Tuning a nanobody against an AbrB family regulator

The target is an AbrB family transcriptional regulator from Marinoscillum: MAKRLVRILPEKIADHFQGDQYLSFVSHDATVTLATPLSLKSDTLKVKNTKGHILHLPLAQLDEIWAEVKAE

The starting nanobody, numbered sequentially rather than by an antibody scheme: QVQLQESGGGLVQAGGSLRLSCAASGYSVSTLRVGWYRQAPGKEREFVAAIRRDGSTRYADSVKGRFTISRDNAKNTVYLQMNSLKPEDTAVYYCAAVSYYGPPTQYWGQGTQVTVSS

Predicted complex (target, then binder):
Amino acid sequence: MAKRLVRILPEKIADHFQGDQYLSFVSHDATVTLATPLSLKSDTLKVKNTKGHILHLPLAQLDEIWAEVKAE
Amino acid sequence: QVQLQESGGGLVQAGGSLRLSCAASGYSVSTLRVGWYRQAPGKEREFVAAIRRDGSTRYADSVKGRFTISRDNAKNTVYLQMNSLKPEDTAVYYCAAVSYYGPPTQYWGQGTQVTVSS
Repeated sequence: MAKRLVRILPEKIADHFQGDQYLSFVSHDATVTLATPLSLKSDTLKVKNTKGHILHLPLAQLDEIWAEVKAE
Repeated sequence: QVQLQESGGGLVQAGGSLRLSCAASGYSVSTLRVGWYRQAPGKEREFVAAIRRDGSTRYADSVKGRFTISRDNAKNTVYLQMNSLKPEDTAVYYCAAVSYYGPPTQYWGQGTQVTVSS
């Protein structure tokens, strides 16, 4: 079973709230955060990382958002 | 996994130019997001420039118009051309890459010193 990465456009991020899907958030400052997105307020994304910590990621600092999905 | 080796650093007078190289092994640079970052003594590391897999680029405002990032797939190397250097550009410059084989994962080089004298 193969997996692939699908890019999530920032305007589609709300489709991923309320789930338990982990996404990879790549910032332009070299940080990669693996977390579940929870909400977006004032252009700042609230996420929960794999250790259960709540982080706030300003959209302006994010370069890419990726989801891992099963290849069909 | 990817291994990154920076080179090309050194001492240069203000107004001068240097070209940094980031040679990659393990993966083709065309499959990586590659960026340059720098850290001056007593300061946090800051983003300088990046080239994405599709070839698009991004620069920090402090270097726009002076620095150019480029990629040579045949040599598996990413370059940072630094022109019109200023003393505030003095830092250790790091190459970093994001691999997309599986969950995105970032890898770092060891750094190369750039010193700009006035």

Every structure and binding effect here is a computer prediction, not a measurement.

Mutant 1. Does the R33F variant bind the target less well than the starting design? Result: No, it is predicted to bind better. The binder's Arg33, in CDR1, forms salt bridges with the target's Asp63 and Glu64. Phenylalanine gives those up and rests against the target's Val26 and Ala30 instead. Salt bridges must compete with water, so covering this small nonpolar patch with a ring may be the better bargain. This mutant becomes the parent, the design on which further swaps are made.

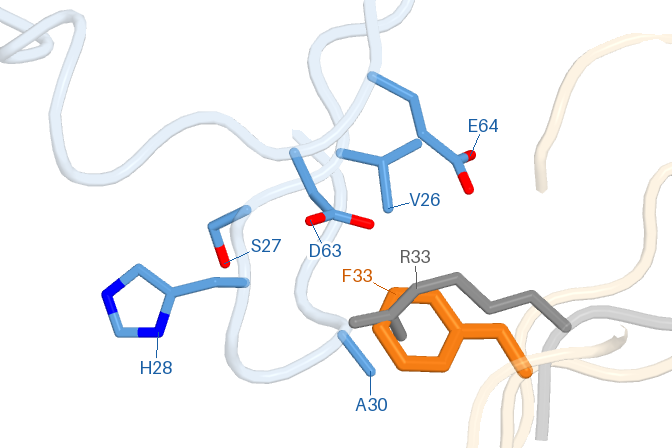
R33F, with the old side chain in gray, the new one in orange, and target residues including Val26, Ala30, Asp63 and Glu64 in blue. Here and below, any dashes link polar atoms that lie close in one sampled model; the text goes by what most predictions agree on, which may be fewer bonds.

Mutant 2. Would you expect G102A to loosen this binder's hold on the target? Result: Yes, the predicted hold loosens. Gly102, in the binder's CDR3, only grazes the target's Leu5 and Glu68, while alanine presses against both and reaches Lys3. Elsewhere, though, the binder's Phe47, Arg52 and Pro103 lose their packing against the target's Asp29, Asp63 and Glu68, respectively. The added methyl group may shift how the whole binder sits, and the parent keeps its glycine.

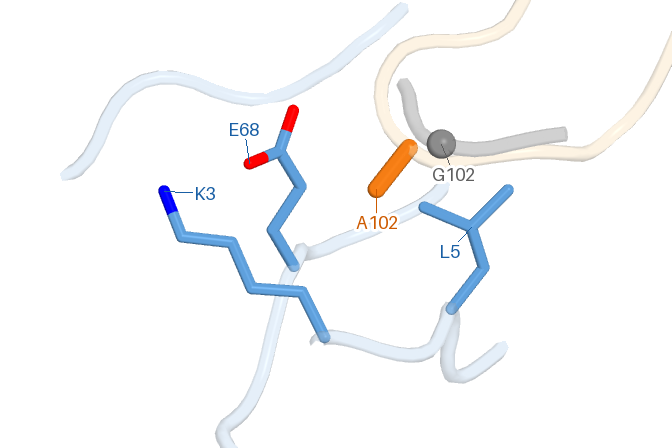
G102A beside the target's Lys3, Leu5 and Glu68.

Mutant 3. If we swap in R53K, does the binder hold onto the target any differently? Result: Yes, it is predicted to lose some hold. In this parent, Arg53 of CDR2 makes a salt bridge with the target's Glu64. With lysine, the binder cannot be placed reliably. The positive charge is unchanged, so arginine's longer reach or broader hydrogen-bonding tip may be what matters. Arg53 stays.

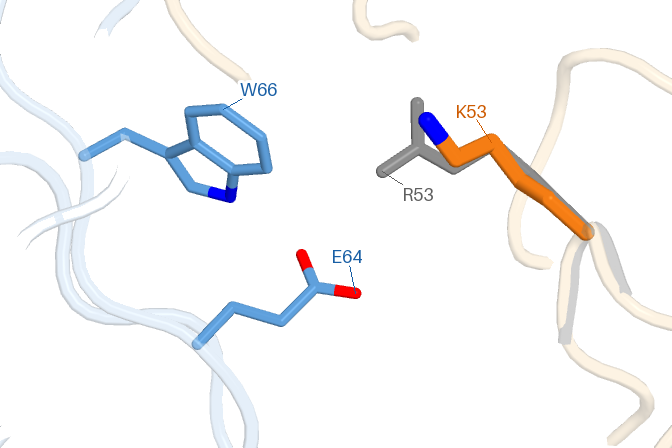
R53K laid onto the parent's pose, with the target's Glu64 and Trp66.

Mutant 4. Would F33N hurt how this binder sticks to the target? Result: Yes, it's predicted to hurt badly. The binder's Phe33 lies against the target's Val26 and Ala30, and with asparagine no clear binding arrangement emerges. A small polar amide is probably a poor cover for that patch, which fits phenylalanine also beating the charged arginine. The swap is dropped.

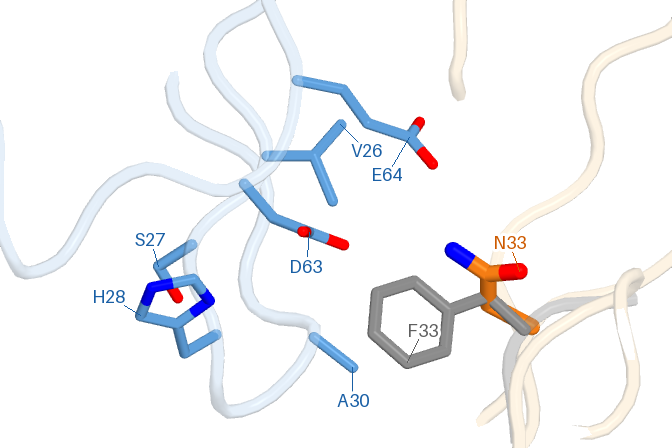
F33N near the target's Val26, His28 and Ala30.

Mutant 5. How's binding affected by R58N? Result: Positively, according to the prediction. Arg58, in the binder's CDR2, leans on the target's His28, whereas asparagine hydrogen-bonds to that residue's backbone. The short amide seems well sized for this target loop, and it has less flexibility to lose on binding than arginine does. R58N joins R33F in the parent.

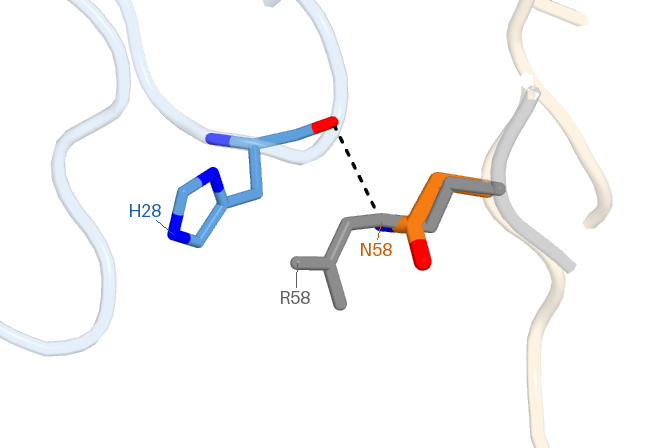
R58N next to the target's His28.

Mutant 6. Does the variant with R52G, R53Q and P104V bind less well than the parent? Result: Yes, far less well in the prediction. In the parent's CDR2, Arg52 lies against the target's Asp63 and forms a salt bridge with it, while Arg53 now only brushes Glu64 and Trp66. Pro104 in CDR3 nestles against the target's Leu5, Ser24 and Trp66. The mutant has no dependable placement. Losing the charge pair or the rigid proline could each be costly, but the effects cannot be separated, and none of the swaps is kept.

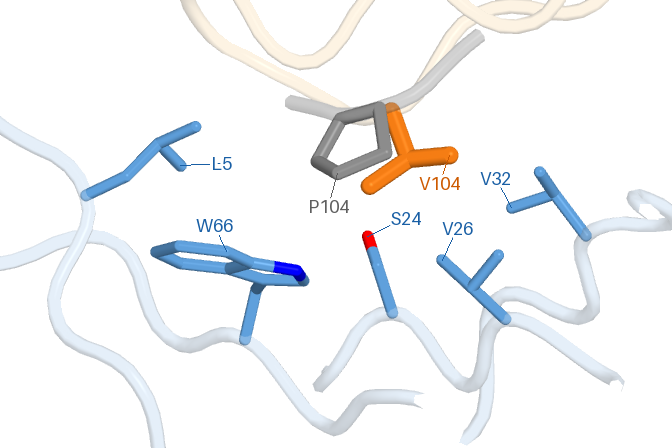
P104V laid onto the parent's pose, among target residues including Leu5, Ser24 and Trp66.

Mutant 7. Would you expect Y100N to loosen the binder's hold? Result: Yes, the computed hold loosens sharply. Tyr100, in the binder's CDR3, fits against the target's Leu5, Glu64 and Trp66 and hydrogen-bonds to Glu64. Asparagine can make hydrogen bonds too, but it probably lacks the reach and broad surface to span this site. The mutant's position on the target is uncertain, and Tyr100 stays.

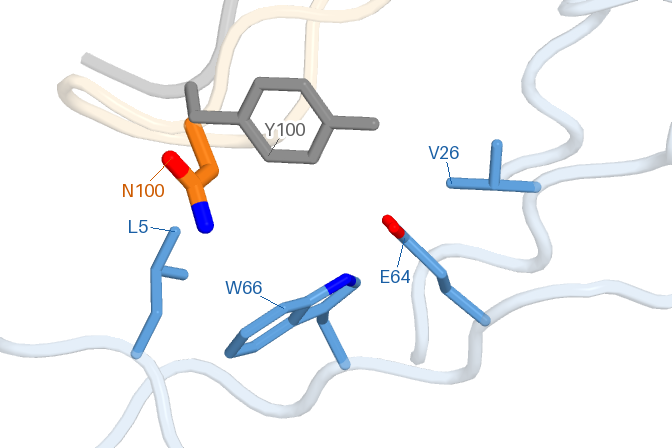
Y100N with the target's Leu5, Val26, Glu64 and Trp66.

Mutant 8. If we swap in Y101K, does the binder hold on any differently? Result: Not really; predicted binding is about the same as before. Neither tyrosine nor lysine at this CDR3 position keeps up a contact with the target, which may be why such a big change in chemistry matters so little. The parent is unchanged.

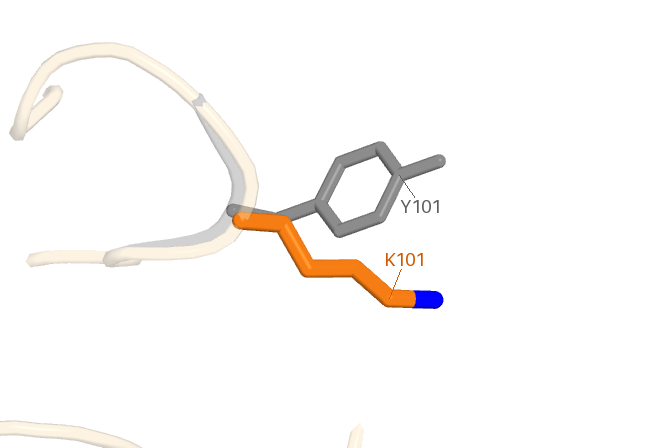
Y101K, with no target residue close enough to draw.

Mutant 9. Would R53P, N58K and Y100R together hurt how the binder sticks? Result: Yes, they're predicted to hurt a great deal. The swaps replace the binder's Arg53, which skims the target's Glu64 and Trp66, Asn58, which bonds to the target's His28 backbone, and Tyr100, which covers the target's Leu5, Glu64 and Trp66. No trustworthy complex emerges. Mutant 7 makes the loss of tyrosine a suspect, though any of the swaps could contribute. The set is discarded.

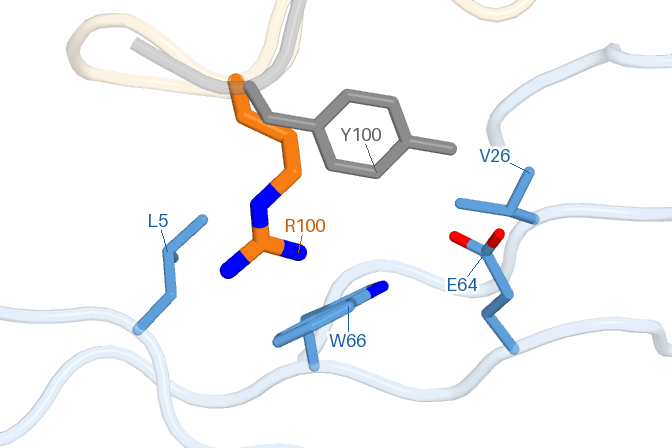
Y100R laid onto the parent's pose, with the target's Leu5, Val26, Glu64 and Trp66.

Mutant 10. How's binding affected by S99A? Result: It isn't, really, as far as the prediction shows. Neither serine nor alanine at this CDR3 position has a lasting contact with the target. The binder's Arg53 gains a salt bridge with the target's Glu64, but that brings no clear overall benefit, and the parent stays as it is.

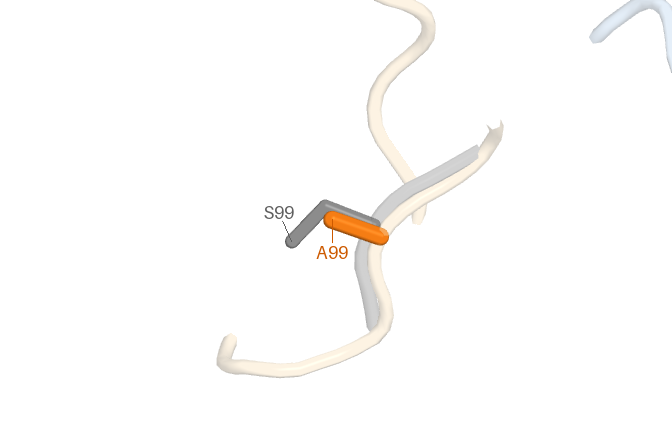
S99A, with no target residue near enough to show.

Mutant 11. Does the variant with F33S, A50V and P103Q bind less well than the parent? Result: Yes, its modelled binding is much weaker. In the parent, Phe33 covers the target's Val26 and Ala30, Ala50 of CDR2 lightly meets the target's His28 and Ala30, and Pro103 of CDR3 sits against the target's Glu68. The mutant's contacts cannot be read with confidence. Trading the ring for a small polar group echoes mutant 4, but crowding by valine or a floppier CDR3 could also be involved. None of the swaps carries forward.

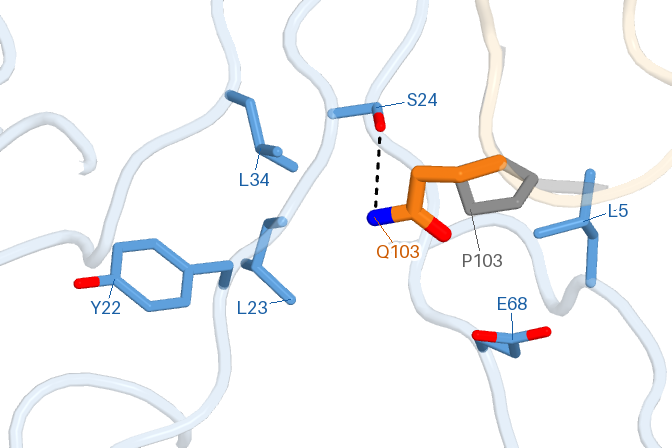
P103Q among target residues including Leu5, Tyr22, Ser24 and Glu68.

Mutant 12. Would you expect R52T, R53Y and Y100P to loosen the hold? Result: Yes, it is predicted to loosen greatly. The binder gives up the arginine paired with the target's Asp63, its lightly engaged neighbor Arg53, and the tyrosine seated on the target's Leu5, Glu64 and Trp66. Proline may also distort CDR3. With no reliable structure for the complex, no single swap can be blamed, and the parent stands.

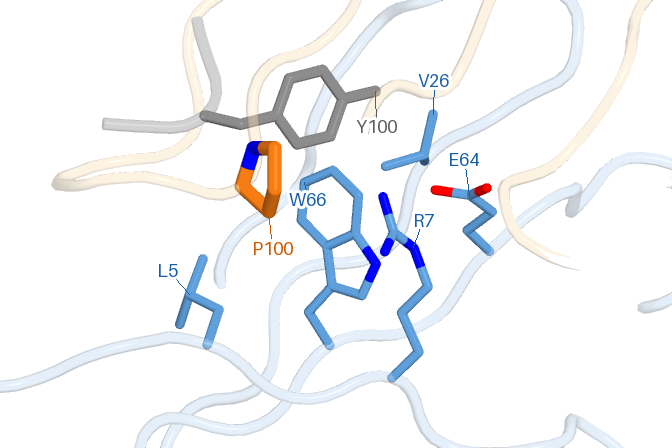
Y100P near target residues including Leu5, Glu64 and Trp66.

Mutant 13. If we swap in R53P alone, does the binder hold on any differently? Result: Yes, it loses much of its predicted hold. The parent's Arg53 makes only glancing contact with the target's Glu64 and Trp66, so contacts do not explain a drop this large, and the mutant settles into no clear position. Proline restricts the backbone and may bend CDR2, although the setback with lysine suggests that arginine itself also matters. The swap is rejected.

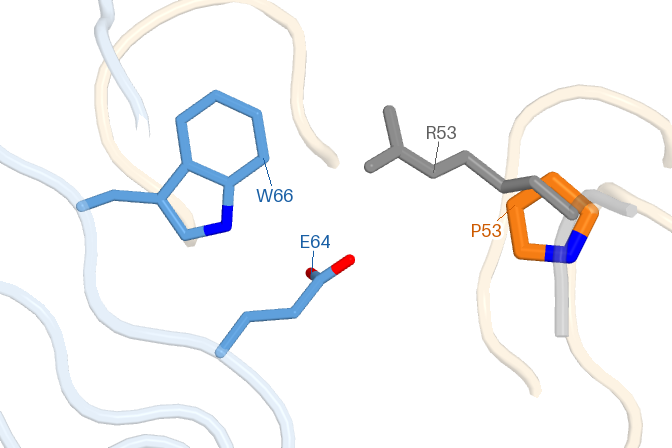
R53P beside the target's Glu64 and Trp66.

Mutant 14. Would R52A, N58A and G102Q hurt how the binder sticks? Result: Yes, the expected damage is severe. The alanines remove the binder side chains that pair with the target's Asp63 and bond to its His28 backbone. Glutamine adds bulk where the binder's Gly102 just reaches the target's Leu5 and Glu68. Any of these could explain why the mutant finds no convincing fit, and all are dropped.

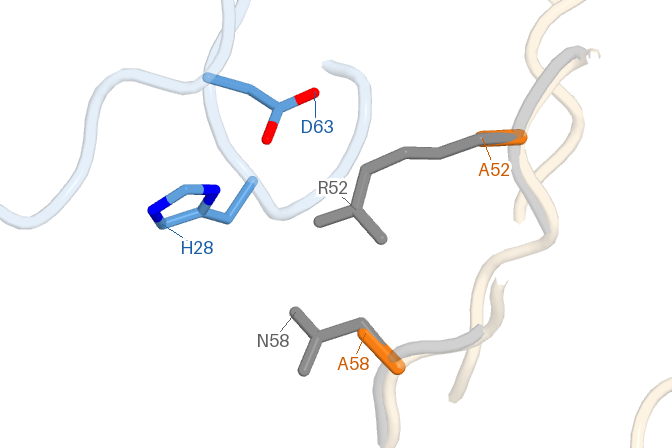
R52A and N58A laid onto the parent's pose, with the target's His28 and Asp63.

Mutant 15. How's binding affected by D54S, Y101K and G102A together? Result: Positively, in the prediction. The binder's position 54, in CDR2, has no stable target contact before or after, and Lys101 just brushes the target's Leu5, where tyrosine had no firm contact. Ala102 turns glycine's light touch into packing against the target's Lys3, Arg4, Leu5 and Glu68, and the binder's Arg52 gains a hydrogen bond to the target's His28. Y101K alone is neutral and G102A alone hurts an earlier parent, so the alanine may need the right surroundings, or D54S may help indirectly. All three swaps enter the parent.

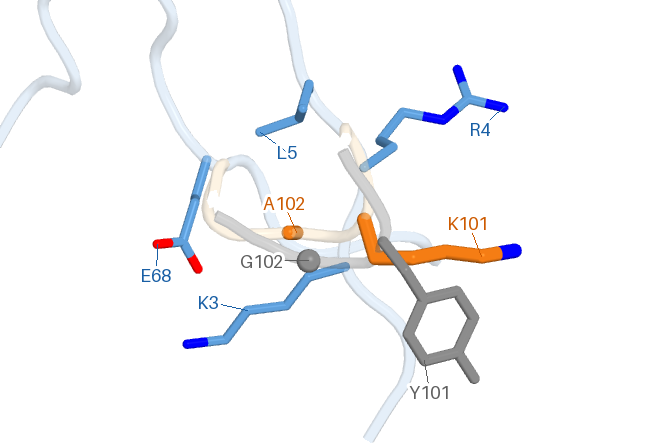
G102A and Y101K with the target's Lys3, Arg4, Leu5 and Glu68.

Mutant 16. Does the Q106R variant bind less well than the new parent? Result: Yes, it is predicted to bind far less well. Gln106, in the binder's CDR3, hydrogen-bonds to the backbone of the target's Ala30. Arginine is longer and charged, and probably cannot make the same bond in the same space. The mutant's placement is unresolved, and Gln106 stays.

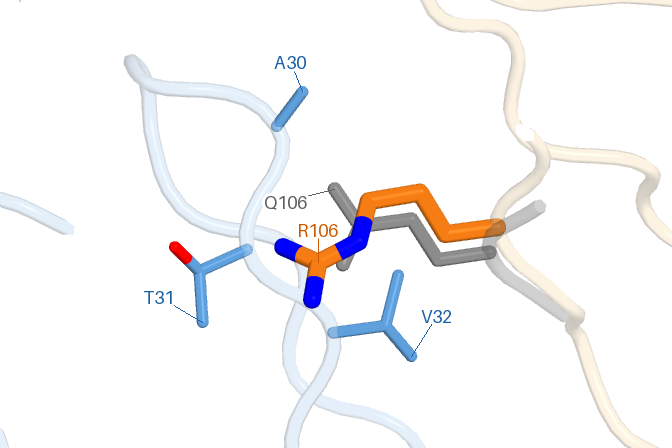
Q106R beside the target's Ala30, Thr31 and Val32.

Mutant 17. Would you expect Y100L to loosen the hold? Result: Yes, the modelled hold is much looser. Leucine is hydrophobic, but it has neither the flat ring that Tyr100 sets against the target's Leu5 and Trp66 nor a hydroxyl to offer Glu64, and no well-defined complex results. Since asparagine also fares badly, the site seems to need tyrosine's mix of size, shape and hydrogen bonding. The parent keeps Tyr100.

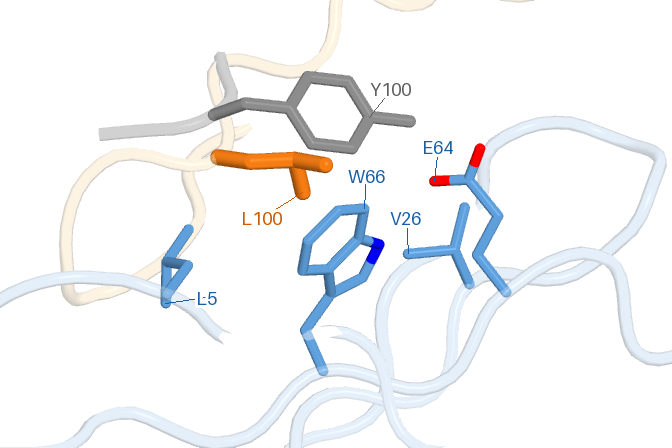
Y100L with the target's Leu5, Val26, Glu64 and Trp66.

Mutant 18. If we swap S99A into the current parent, does the binder hold on any differently? Result: Yes, it is predicted to hold on better. The binder's residue 99 still has no consistent target contact in either form, so contacts do not explain the gain. The same swap is neutral in mutant 10, and alanine may better suit the shape of CDR3 now that positions 101 and 102 have changed. S99A is kept.

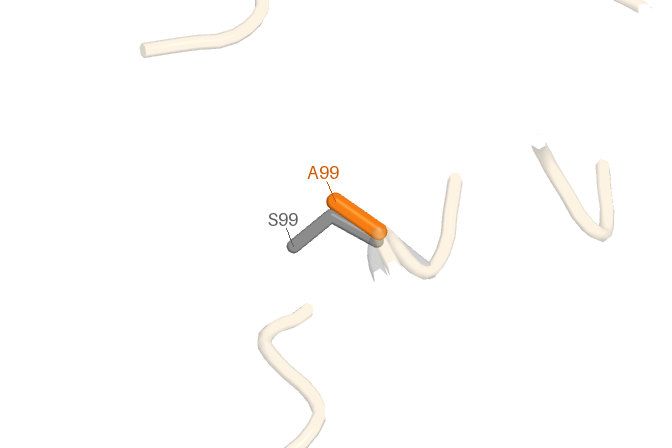
S99A, with no target residue within drawing range.

The best design overall is mutant 18, which carries R33F, D54S, R58N, S99A, Y101K and G102A. It is predicted to bind far better than the starting nanobody, and its interface is modelled with confidence.

Its sequence is: QVQLQESGGGLVQAGGSLRLSCAASGYSVSTLFVGWYRQAPGKEREFVAAIRRSGSTNYADSVKGRFTISRDNAKNTVYLQMNSLKPEDTAVYYCAAVAYKAPPTQYWGQGTQVTVSS

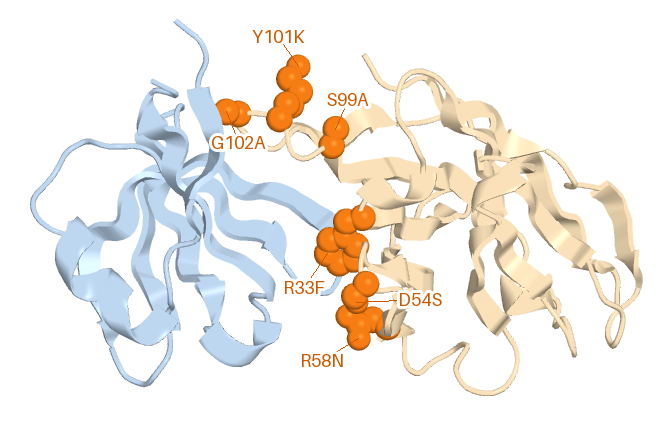
The final complex, with the target in pale blue, the binder in pale orange, and side chains that differ from the start as orange spheres.

So what does this target want from a binder? The predictions favor aromatic side chains at two binder positions: phenylalanine at 33, over the target's Val26 and Ala30, and tyrosine at 100, against the target's Leu5 and Trp66 and hydrogen-bonded to Glu64. Compact nonpolar CDR3 residues extend that surface, with Val98 on the target's Val32, Pro103 on its Glu68, and Pro104 on its Leu5, Ser24 and Trp66, though none of these is tested alone. Alanines at binder positions 99 and 102 are favored only in the company of other swaps.

Around this packing, the predictions favor polar groups of the right length. The binder's Asn58 and Gln106 bond to the target's backbone at His28 and Ala30, while framework residues Tyr37 and Phe47 meet the target's Asp29 between them. The binder's Arg52 pairs with the target's Asp63 and bonds to His28. Every mutant lacking it fares badly, although always with other swaps present.

The predictions argue against a small polar residue at binder position 33, asparagine or leucine at 100, and arginine at 106. They also favor keeping Arg53 over lysine or proline, even though its own contacts come and go.